Client: My target is the YjbR protein from Actinomycetes: MSTEDDVRRIALGLPEVTERTSYGTPAFYVAGKIFARFREEPGVLVCWCRDLGDREALLAASPQKFFTTDHYRGHASVLVRLSQVDTNELSELLEDAWAARAPRRLTSE

The starting antibody Fv is: VH: QVQLVQSGAEVKKPGASVKVSCKAFGYTFTEYEIHWVRQAPGQGLEWVGWIVPQIDETNYAQKFQGRVTMTRDTSISTAYMELSRLRSDDTAVYYCARLEDFLDYFDIWGQGTMVTVSS VL: DIQMTQSPSSVSASVGDRVTIACRASESVRFDLNWYQQRPGKAPQLLIYAASFLASGVPSRFSGSGSGTDFTLTINSLQPEDFATYYCQQTWGEPYTFGGGTKLEIK

This is the structural model for those sequences.
Amino acid sequence: MSTEDDVRRIALGLPEVTERTSYGTPAFYVAGKIFARFREEPGVLVCWCRDLGDREALLAASPQKFFTTDHYRGHASVLVRLSQVDTNELSELLEDAWAARAPRRLTSE
Amino acid sequence: QVQLVQSGAEVKKPGASVKVSCKAFGYTFTEYEIHWVRQAPGQGLEWVGWIVPQIDETNYAQKFQGRVTMTRDTSISTAYMELSRLRSDDTAVYYCARLEDFLDYFDIWGQGTMVTVSS
Amino acid sequence: DIQMTQSPSSVSASVGDRVTIACRASESVRFDLNWYQQRPGKAPQLLIYAASFLASGVPSRFSGSGSGTDFTLTINSLQPEDFATYYCQQTWGEPYTFGGGTKLEIK
Repeated sequence: MSTEDDVRRIALGLPEVTERTSYGTPAFYVAGKIFARFREEPGVLVCWCRDLGDREALLAASPQKFFTTDHYRGHASVLVRLSQVDTNELSELLEDAWAARAPRRLTSE
Repeated sequence: QVQLVQSGAEVKKPGASVKVSCKAFGYTFTEYEIHWVRQAPGQGLEWVGWIVPQIDETNYAQKFQGRVTMTRDTSISTAYMELSRLRSDDTAVYYCARLEDFLDYFDIWGQGTMVTVSS
Repeated sequence: DIQMTQSPSSVSASVGDRVTIACRASESVRFDLNWYQQRPGKAPQLLIYAASFLASGVPSRFSGSGSGTDFTLTINSLQPEDFATYYCQQTWGEPYTFGGGTKLEIK
């Protein structure tokens, strides 16, 4: 089970991440590009996915953890129920979201 | 009804400066980036830069570094773009646009401000 | 900077025709590709985001496809109001560059 404090701790620990408000709720940016945002509904976080395939896999495998809405239909993103994911899962989700948006200089190997 | 309303057309001489305003209506101004895009007559769209009104952070295309300044006044929900040392090839329509930053597109555009630079 | 190349630069077509416009990026932009419509004397308006998703209120005769470096916009059954210039835009990397535009003229 994860909390909003867990999200902040994990996200702000990633390279070049800042927090600021988007649409009235806190959001996380890597080098100026948003990759995750809290929703107005408590305990819900929207995250970018690496691609549409990862989005579809998450939605299909774990509908109690992951969902979407009409606003995000077809976009490479998922909404996450924080109470349904542990902090290891949350860390992987946030790292993937960060990698999806980070400039090449931060993700090149 | 969400909209961006820009200041009126300007005619300037080479070497002068111009300051274009962009006032936001119908949404919380500080929660969105404002980008500036220009379009020379008969030409395509050219990105100038952005401002984050919440924290007064800016980023400019390298072509405009040293000549452009983007500012805002959050008390009146207005962004500004000032371009200095104007040249005739700065003649263009200047647009402000709101970024939908999670989905990464410009969802609302101002009507445009024509800036004409002629001797 | 990521260069965006559109083709053709202009096209003339009749009402009811099918029109396809191409956009190519100088390096992969993944799916971070938008299409805008600009009618004469007006600001651009979003048509397509993330390569293939219709913006709200956009007629279903518009469609987008592609990923990586090669993208297309298709207009099925062209209507008189589709007379406009169309621009692709990448948002993978700053500066957010636009294609050179494709002017669609109705015969």

How does it sit?

Consultant: All structures and binding changes here are computed, not measured. Numbering runs sequentially along each chain. The first two heavy loops meet the target around Arg20 and Tyr23, while heavy Phe102 nestles among target Trp48, Tyr72 and His75. Heavy Asp104 and light Glu27 pair with basic target residues.

Client: Heavy Gln54 hydrogen-bonds to the target's Thr21 backbone, and light Thr91's backbone to target Lys33. Would heavy Gln54 to Tyr with light Thr91 to Glu disrupt binding?

Consultant: Yes, predicted binding is badly disrupted, so the start remains our working design. No reliable placement emerges to show which edit is responsible.

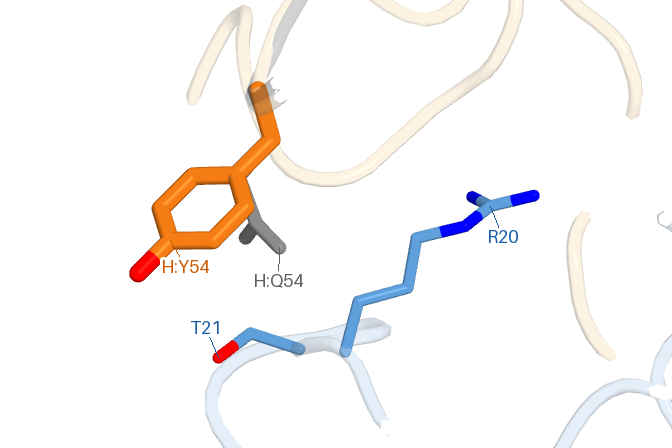
Heavy Gln54 to Tyr, overlaid on the earlier pose near target Arg20 and Thr21, with the old side chain gray, the new orange and the target blue. These views use one predicted model apiece and draw its polar contacts as dashes; the text follows the consensus of the predictions, so the two can differ.

Client: Heavy Asp101 hydrogen-bonds to target Ser22 and Tyr29, and light Arg30 to the target's Arg50 backbone. Does heavy Asp101 to Met with light Arg30 to Tyr cost us anything?

Consultant: Yes, much predicted binding is lost, and the candidate cannot be placed with confidence. Removing those polar contacts is a plausible cause.

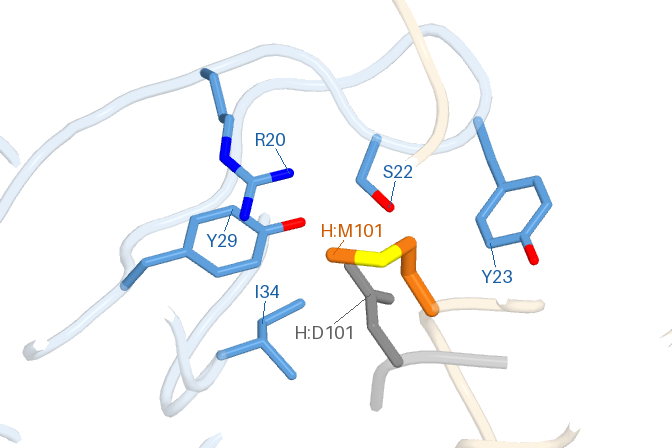
Heavy Asp101 to Met near target Ser22, Tyr29 and Ile34.

Client: Heavy Tyr32 rests against target Tyr23, and heavy Gln54 against target Thr21. Would heavy Tyr32 to Val with heavy Gln54 to Leu be preferred over the working design?

Consultant: No, neither is predicted to bind better, so we keep the start. Val32 still meets target Tyr23, while Leu54 only grazes Thr21. Neither the old ring nor the glutamine's hydrogen bond seems essential.

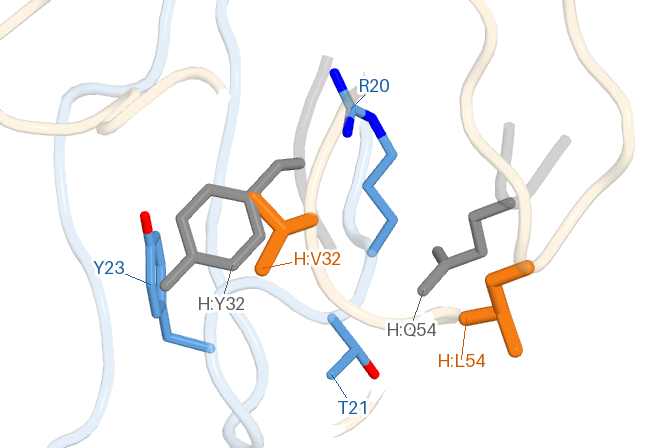
Heavy Gln54 to Leu and Tyr32 to Val near target Thr21 and Tyr23.

Client: Heavy Phe102 fills the pocket by target Trp48, and light Phe53 touches target Gly74. Would heavy Phe102 to Ser with light Phe53 to Ile bind any differently?

Consultant: Yes, far more weakly in the prediction, with no dependable pose. Small, polar serine probably leaves the pocket unfilled, though the light edit may contribute.

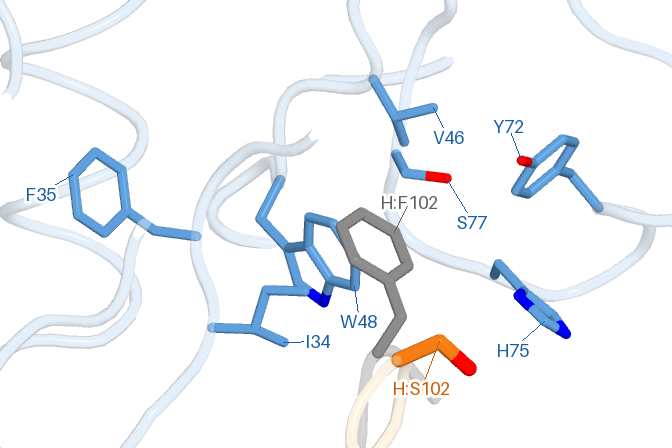
Heavy Phe102 to Ser among target Trp48, Tyr72 and His75.

Client: Light Asp32 grazes target Trp48 and Arg101, and light Trp92 brushes target Lys33 and Arg104. Any binding penalty from light Asp32 to Glu with light Trp92 to Phe?

Consultant: None; it's a predicted bonus, and both edits carry forward. Glu32 meets target Trp48 and forms a salt bridge with Arg101, while Phe92's backbone bonds to Lys33. The longer acid's reach may help, although heavy Asp104 loses its bridge to target Lys33.

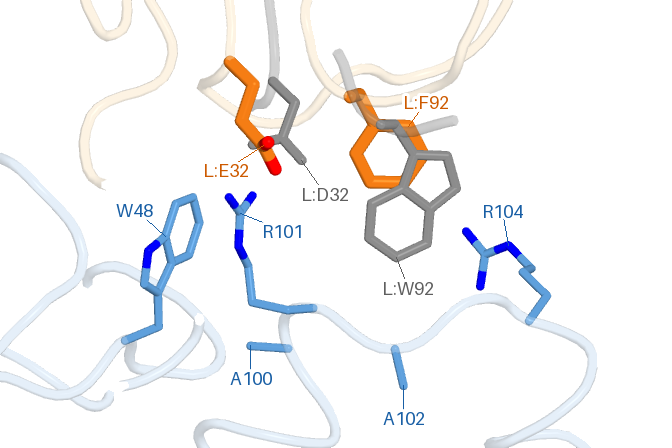
Light Asp32 to Glu and Trp92 to Phe near target Trp48, Arg101 and Arg104.

Client: Heavy Asp101 bonds to target Ser22 and Tyr29, while light Arg30 now only skims target Arg50. Does heavy Asp101 to Gly with light Arg30 to Lys improve binding, or is it a liability?

Consultant: It's a large predicted liability. Gly101 offers just a backbone bond to target Tyr23, and Lys30 has no lasting contact. Losing the aspartate's bonds and loosening the loop could both matter.

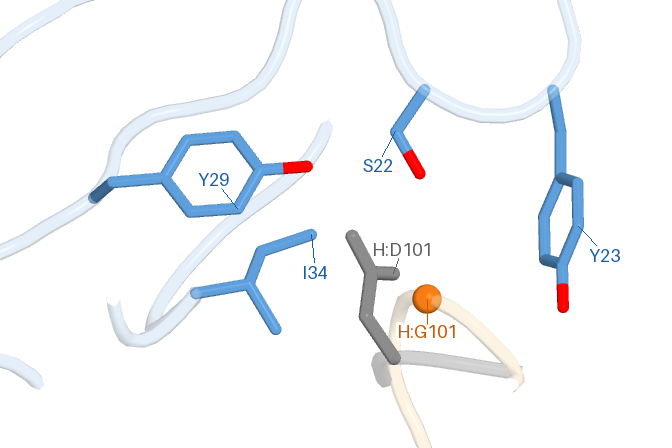
Heavy Asp101 to Gly near target Ser22, Tyr23 and Tyr29.

Client: Heavy Glu31 bonds to the target's Gly24 backbone, and heavy Asp104 pairs with target Arg101. Would heavy Glu31 to Ile with heavy Asp104 to Tyr disrupt binding?

Consultant: Yes, modelled binding is severely disrupted, leaving no trustworthy pose. Neither replacement is charged, suggesting that at least one of these acids matters.

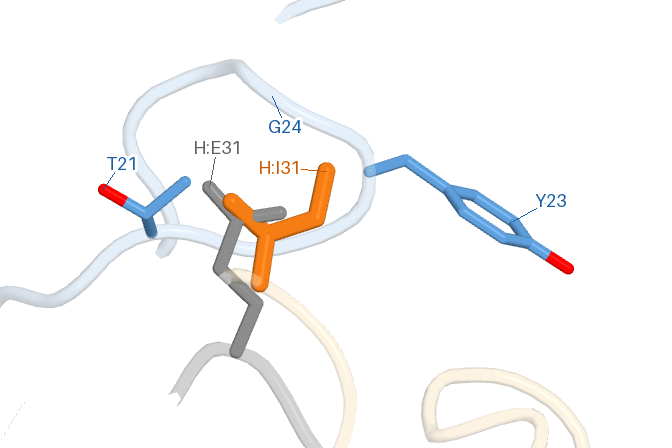
Heavy Glu31 to Ile near target Thr21, Tyr23 and Gly24.

Client: Heavy Tyr32 touches target Tyr23, and heavy Asp101 bonds to target Ser22 and Tyr29. Does heavy Tyr32 to Phe with heavy Asp101 to Met cost us anything?

Consultant: Yes, a great deal of predicted binding. Phe32 keeps its contact, but Met101 merely leans on target Tyr29, and several contacts with target Trp48 disappear. Methionine's inability to replace the hydrogen bonds is the likelier cause.

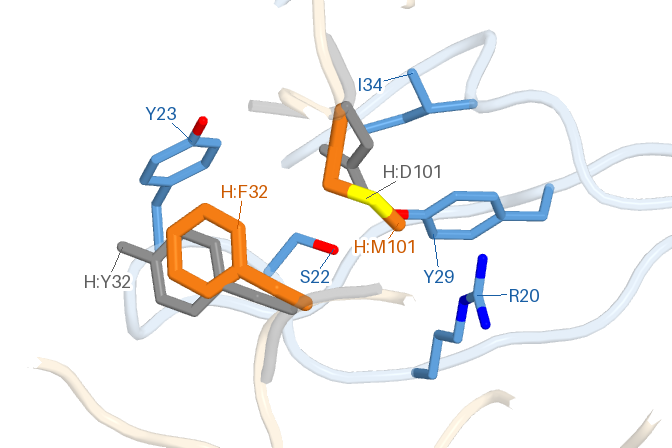
Heavy Asp101 to Met and Tyr32 to Phe near target Ser22, Tyr23 and Tyr29.

Client: Heavy Glu33 forms a salt bridge with target Arg20, and light Phe53 lies against target Gly74. Would heavy Glu33 to Gln with light Phe53 to Lys be preferred?

Consultant: Yes, it is predicted to bind better and becomes the working design. Gln33 and Lys53 hydrogen-bond to the target backbone at Gly32 and Gly74 respectively, and heavy Asp104 regains target Lys33. Together these apparently outweigh the lost bridge and heavy Asp101's lost bond to target Ser22.

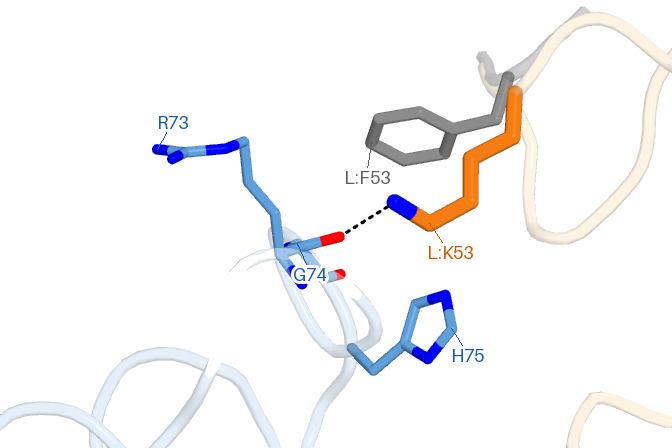
Light Phe53 to Lys near target Gly74, with the old binder overlaid on the new pose.

Client: Heavy Tyr32 contacts target Tyr23, and heavy Val52 contacts target Arg20. Would heavy Tyr32 to His with heavy Val52 to Asp bind any differently?

Consultant: Yes, more strongly by prediction, so both stay. His32 makes only glancing contact, but Asp52 adds a salt bridge to target Arg20. Giving that arginine an acidic partner again is the likely benefit, though the edits aren't separated.

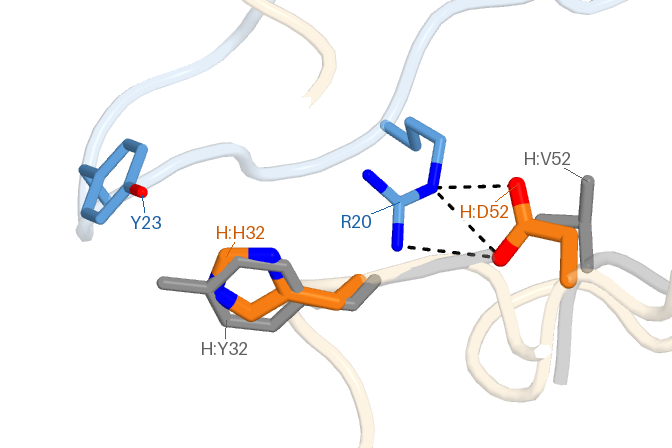
Heavy Tyr32 to His and Val52 to Asp near target Arg20 and Tyr23.

Client: Heavy Glu100 hydrogen-bonds to target Tyr23, and heavy Phe102 meets target Trp48, Tyr72 and His75. Any penalty from heavy Glu100 to Lys with heavy Phe102 to Val?

Consultant: Yes, a predicted penalty. Lys100 keeps the hydrogen bond, but Val102 reaches only target His75. An underfilled pocket could explain it, as could reversing a charge against this arginine-rich site.

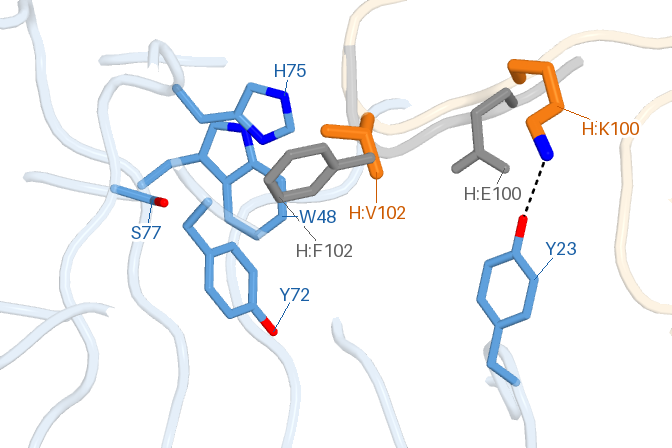
Heavy Phe102 to Val and Glu100 to Lys near target Tyr23, Trp48 and His75.

Client: Heavy Glu31 lies along target Arg20 through Tyr23, and heavy Asp104 bridges target Lys33 and Arg101. Does heavy Glu31 to Tyr with heavy Asp104 to Gln improve binding, or is it a liability?

Consultant: It's a major liability in the prediction, and the pose shifts. Tyr31 lies against the same stretch and Gln104 hydrogen-bonds to target Arg101, but the old salt bridges are gone. Neutral contacts seem poor substitutes for this pair of acids.

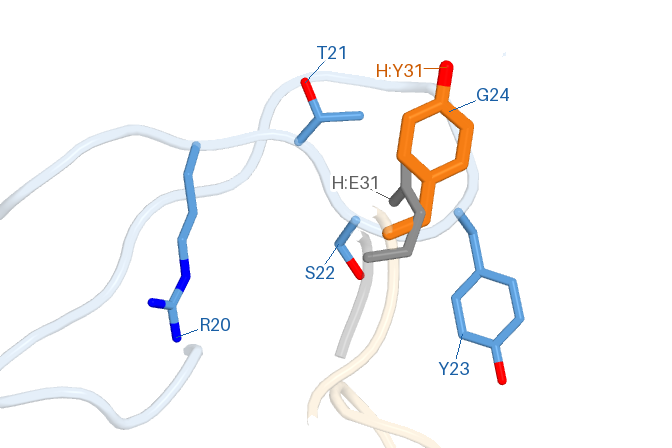
Heavy Glu31 to Tyr beside target Arg20 through Gly24.

Client: Heavy Asp101 bonds to target Tyr29, and light Glu32 pairs with target Lys33 and Arg101. Would heavy Asp101 to Asn with light Glu32 to Gln disrupt binding?

Consultant: Yes, it is expected to weaken. Asn101 still bonds to target Tyr29, while Gln32 trades its salt bridges for a hydrogen bond to Arg101. Amides nearly preserve the acids' shapes, so charge probably matters at one or both positions.

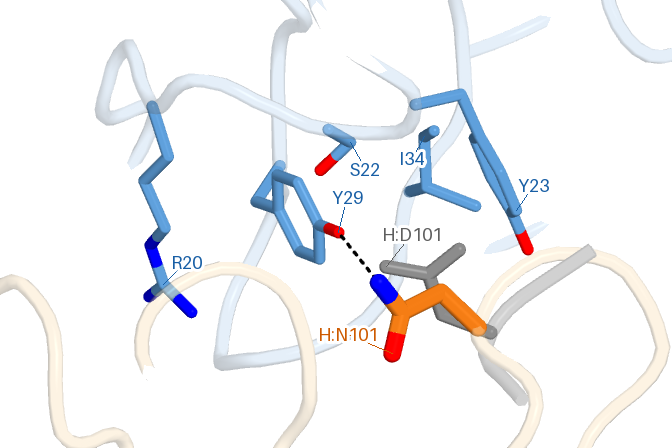
Heavy Asp101 to Asn near target Arg20, Tyr23 and Tyr29.

Client: Heavy Ile55 touches target Thr18, and heavy Glu100 bonds to target Tyr23. Does heavy Ile55 to Ala with heavy Glu100 to Phe cost us anything?

Consultant: Yes, computed binding falls sharply. Ala55 loses steady contact, and Phe100 touches target Tyr23 without a hydrogen bond. Lost packing and lost charge may both contribute.

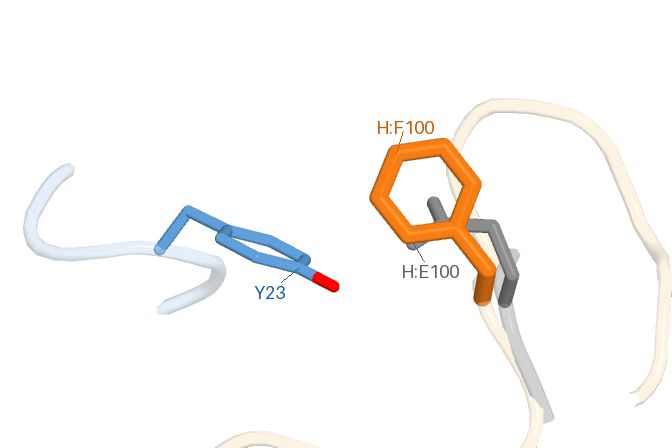
Heavy Glu100 to Phe beside target Tyr23.

Client: Heavy Glu57 grazes target Thr18, and heavy Glu100 has that bond to target Tyr23. Would heavy Glu57 to Gln with heavy Glu100 to Asp be preferred?

Consultant: Yes, predicted binding is better, and both join the working design. Gln57 still grazes target Thr18, Asp100 hardly reaches Tyr23, and heavy Asp104 loses its bridge to target Lys33. The contacts don't explain this gain.

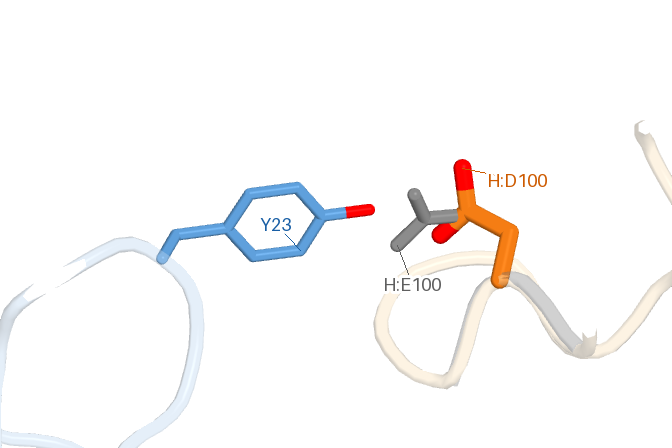
Heavy Glu100 to Asp beside target Tyr23.

Client: Heavy Thr30 skims target Arg20, and heavy Leu103 skims target His75. Would heavy Thr30 to Glu with heavy Leu103 to Thr bind any differently?

Consultant: No, essentially no differently in the prediction, so neither is kept. Glu30 remains at the edge of target Arg20, and Thr103 has no consistent partner. Both positions look peripheral.

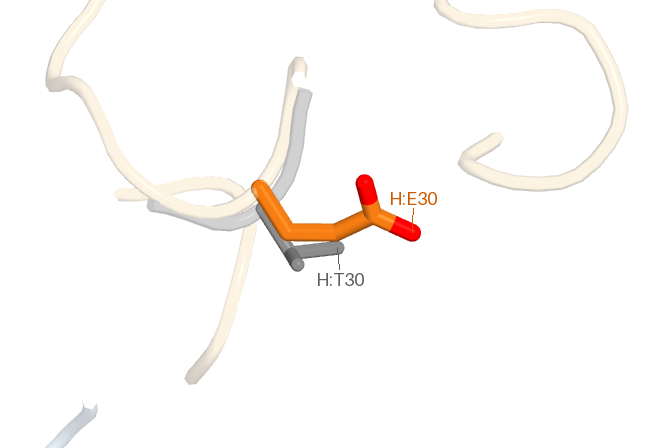
Heavy Thr30 to Glu, with no target residue close enough to draw.

Client: Light Thr91's backbone bonds to target Lys33, while light Pro95 has no regular target contact. Any penalty from light Thr91 to Val with light Pro95 to Glu?

Consultant: None; it's a computed bonus, and both carry forward. Val91 keeps the backbone bond, and Glu95 finds no steady partner. Elsewhere, light Glu94 meets target Pro103, and heavy Glu31 and Gln54 gain bonds to target Thr21. The benefit may be indirect, perhaps through loop shape.

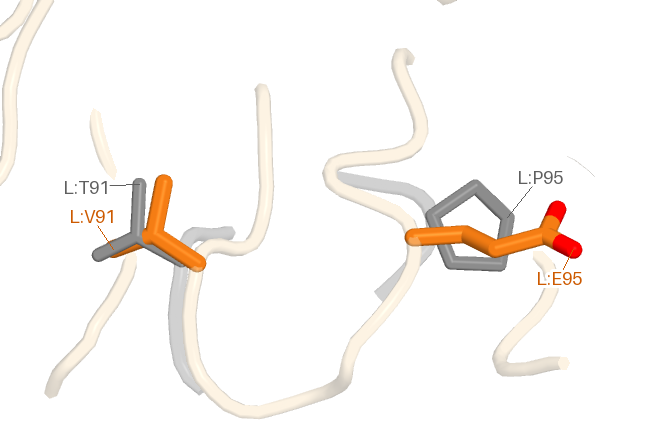
Light Thr91 to Val and Pro95 to Glu, with no target residue close enough to draw.

Client: Heavy Phe102 occupies its aromatic pocket, and light Glu94 touches target Pro103 and pairs with Arg105. Does heavy Phe102 to Trp with light Glu94 to Val improve binding, or is it a liability?

Consultant: It's a predicted liability. Trp102 touches more of the pocket, but Val94 loses the salt bridge, and the recently gained bonds to target Thr21 vanish. The extra packing apparently fails to compensate, though tryptophan alone is untested.

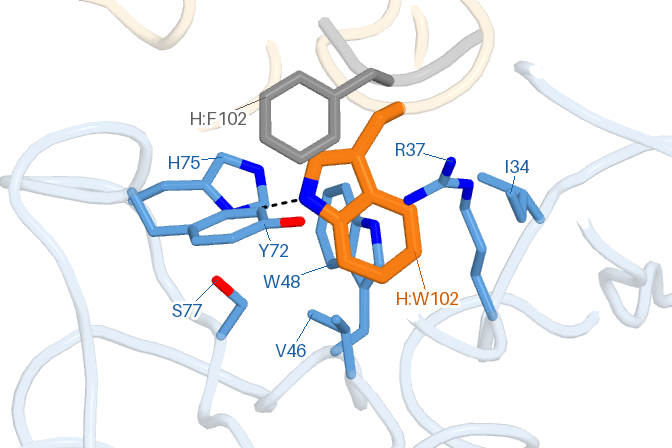
Heavy Phe102 to Trp among target Ile34, Trp48, Tyr72 and His75.

Client: Which design comes out best overall?

Consultant: The candidate that adds light Val91 and Glu95, predicted to bind far better than the start. It also carries heavy His32, Gln33, Asp52, Gln57 and Asp100, and light Glu32, Lys53 and Phe92.

Its sequence is: VH: QVQLVQSGAEVKKPGASVKVSCKAFGYTFTEHQIHWVRQAPGQGLEWVGWIDPQIDQTNYAQKFQGRVTMTRDTSISTAYMELSRLRSDDTAVYYCARLDDFLDYFDIWGQGTMVTVSS VL: DIQMTQSPSSVSASVGDRVTIACRASESVRFELNWYQQRPGKAPQLLIYAASKLASGVPSRFSGSGSGTDFTLTINSLQPEDFATYYCQQVFGEEYTFGGGTKLEIK

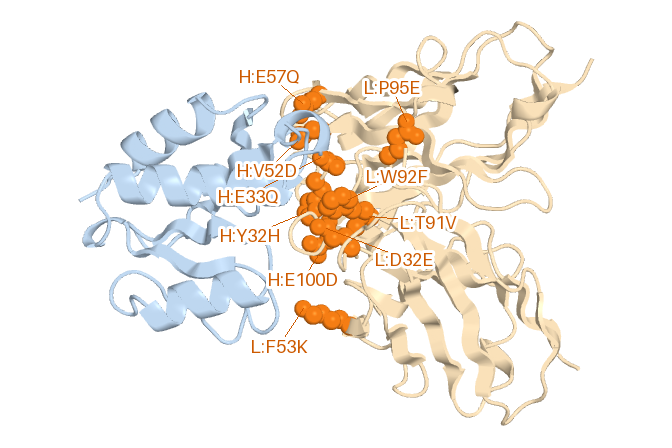
The final complex, with the target pale blue, the binder pale orange and side chains that differ from the start as orange spheres.

Client: So what does this target want from a binder?

Consultant: The predictions favor acids facing its arginines: heavy Asp52 and Asp101 at target Arg20, heavy Asp104 and light Glu32 at target Arg101, and light Glu27 and Glu94 at target Arg104 and Arg105 respectively. They also favor heavy Phe102 in the aromatic pocket, and polar side chains that reach the target backbone, namely heavy Glu31, heavy Gln33 and light Lys53.

Because the edits come in pairs, these preferences are inferences. Heavy positions 30, 32 and 103 appear tolerant. The predictions argue against shrinking heavy Phe102, or removing the acids at heavy 31, 100, 101 and 104 and light 32 and 94.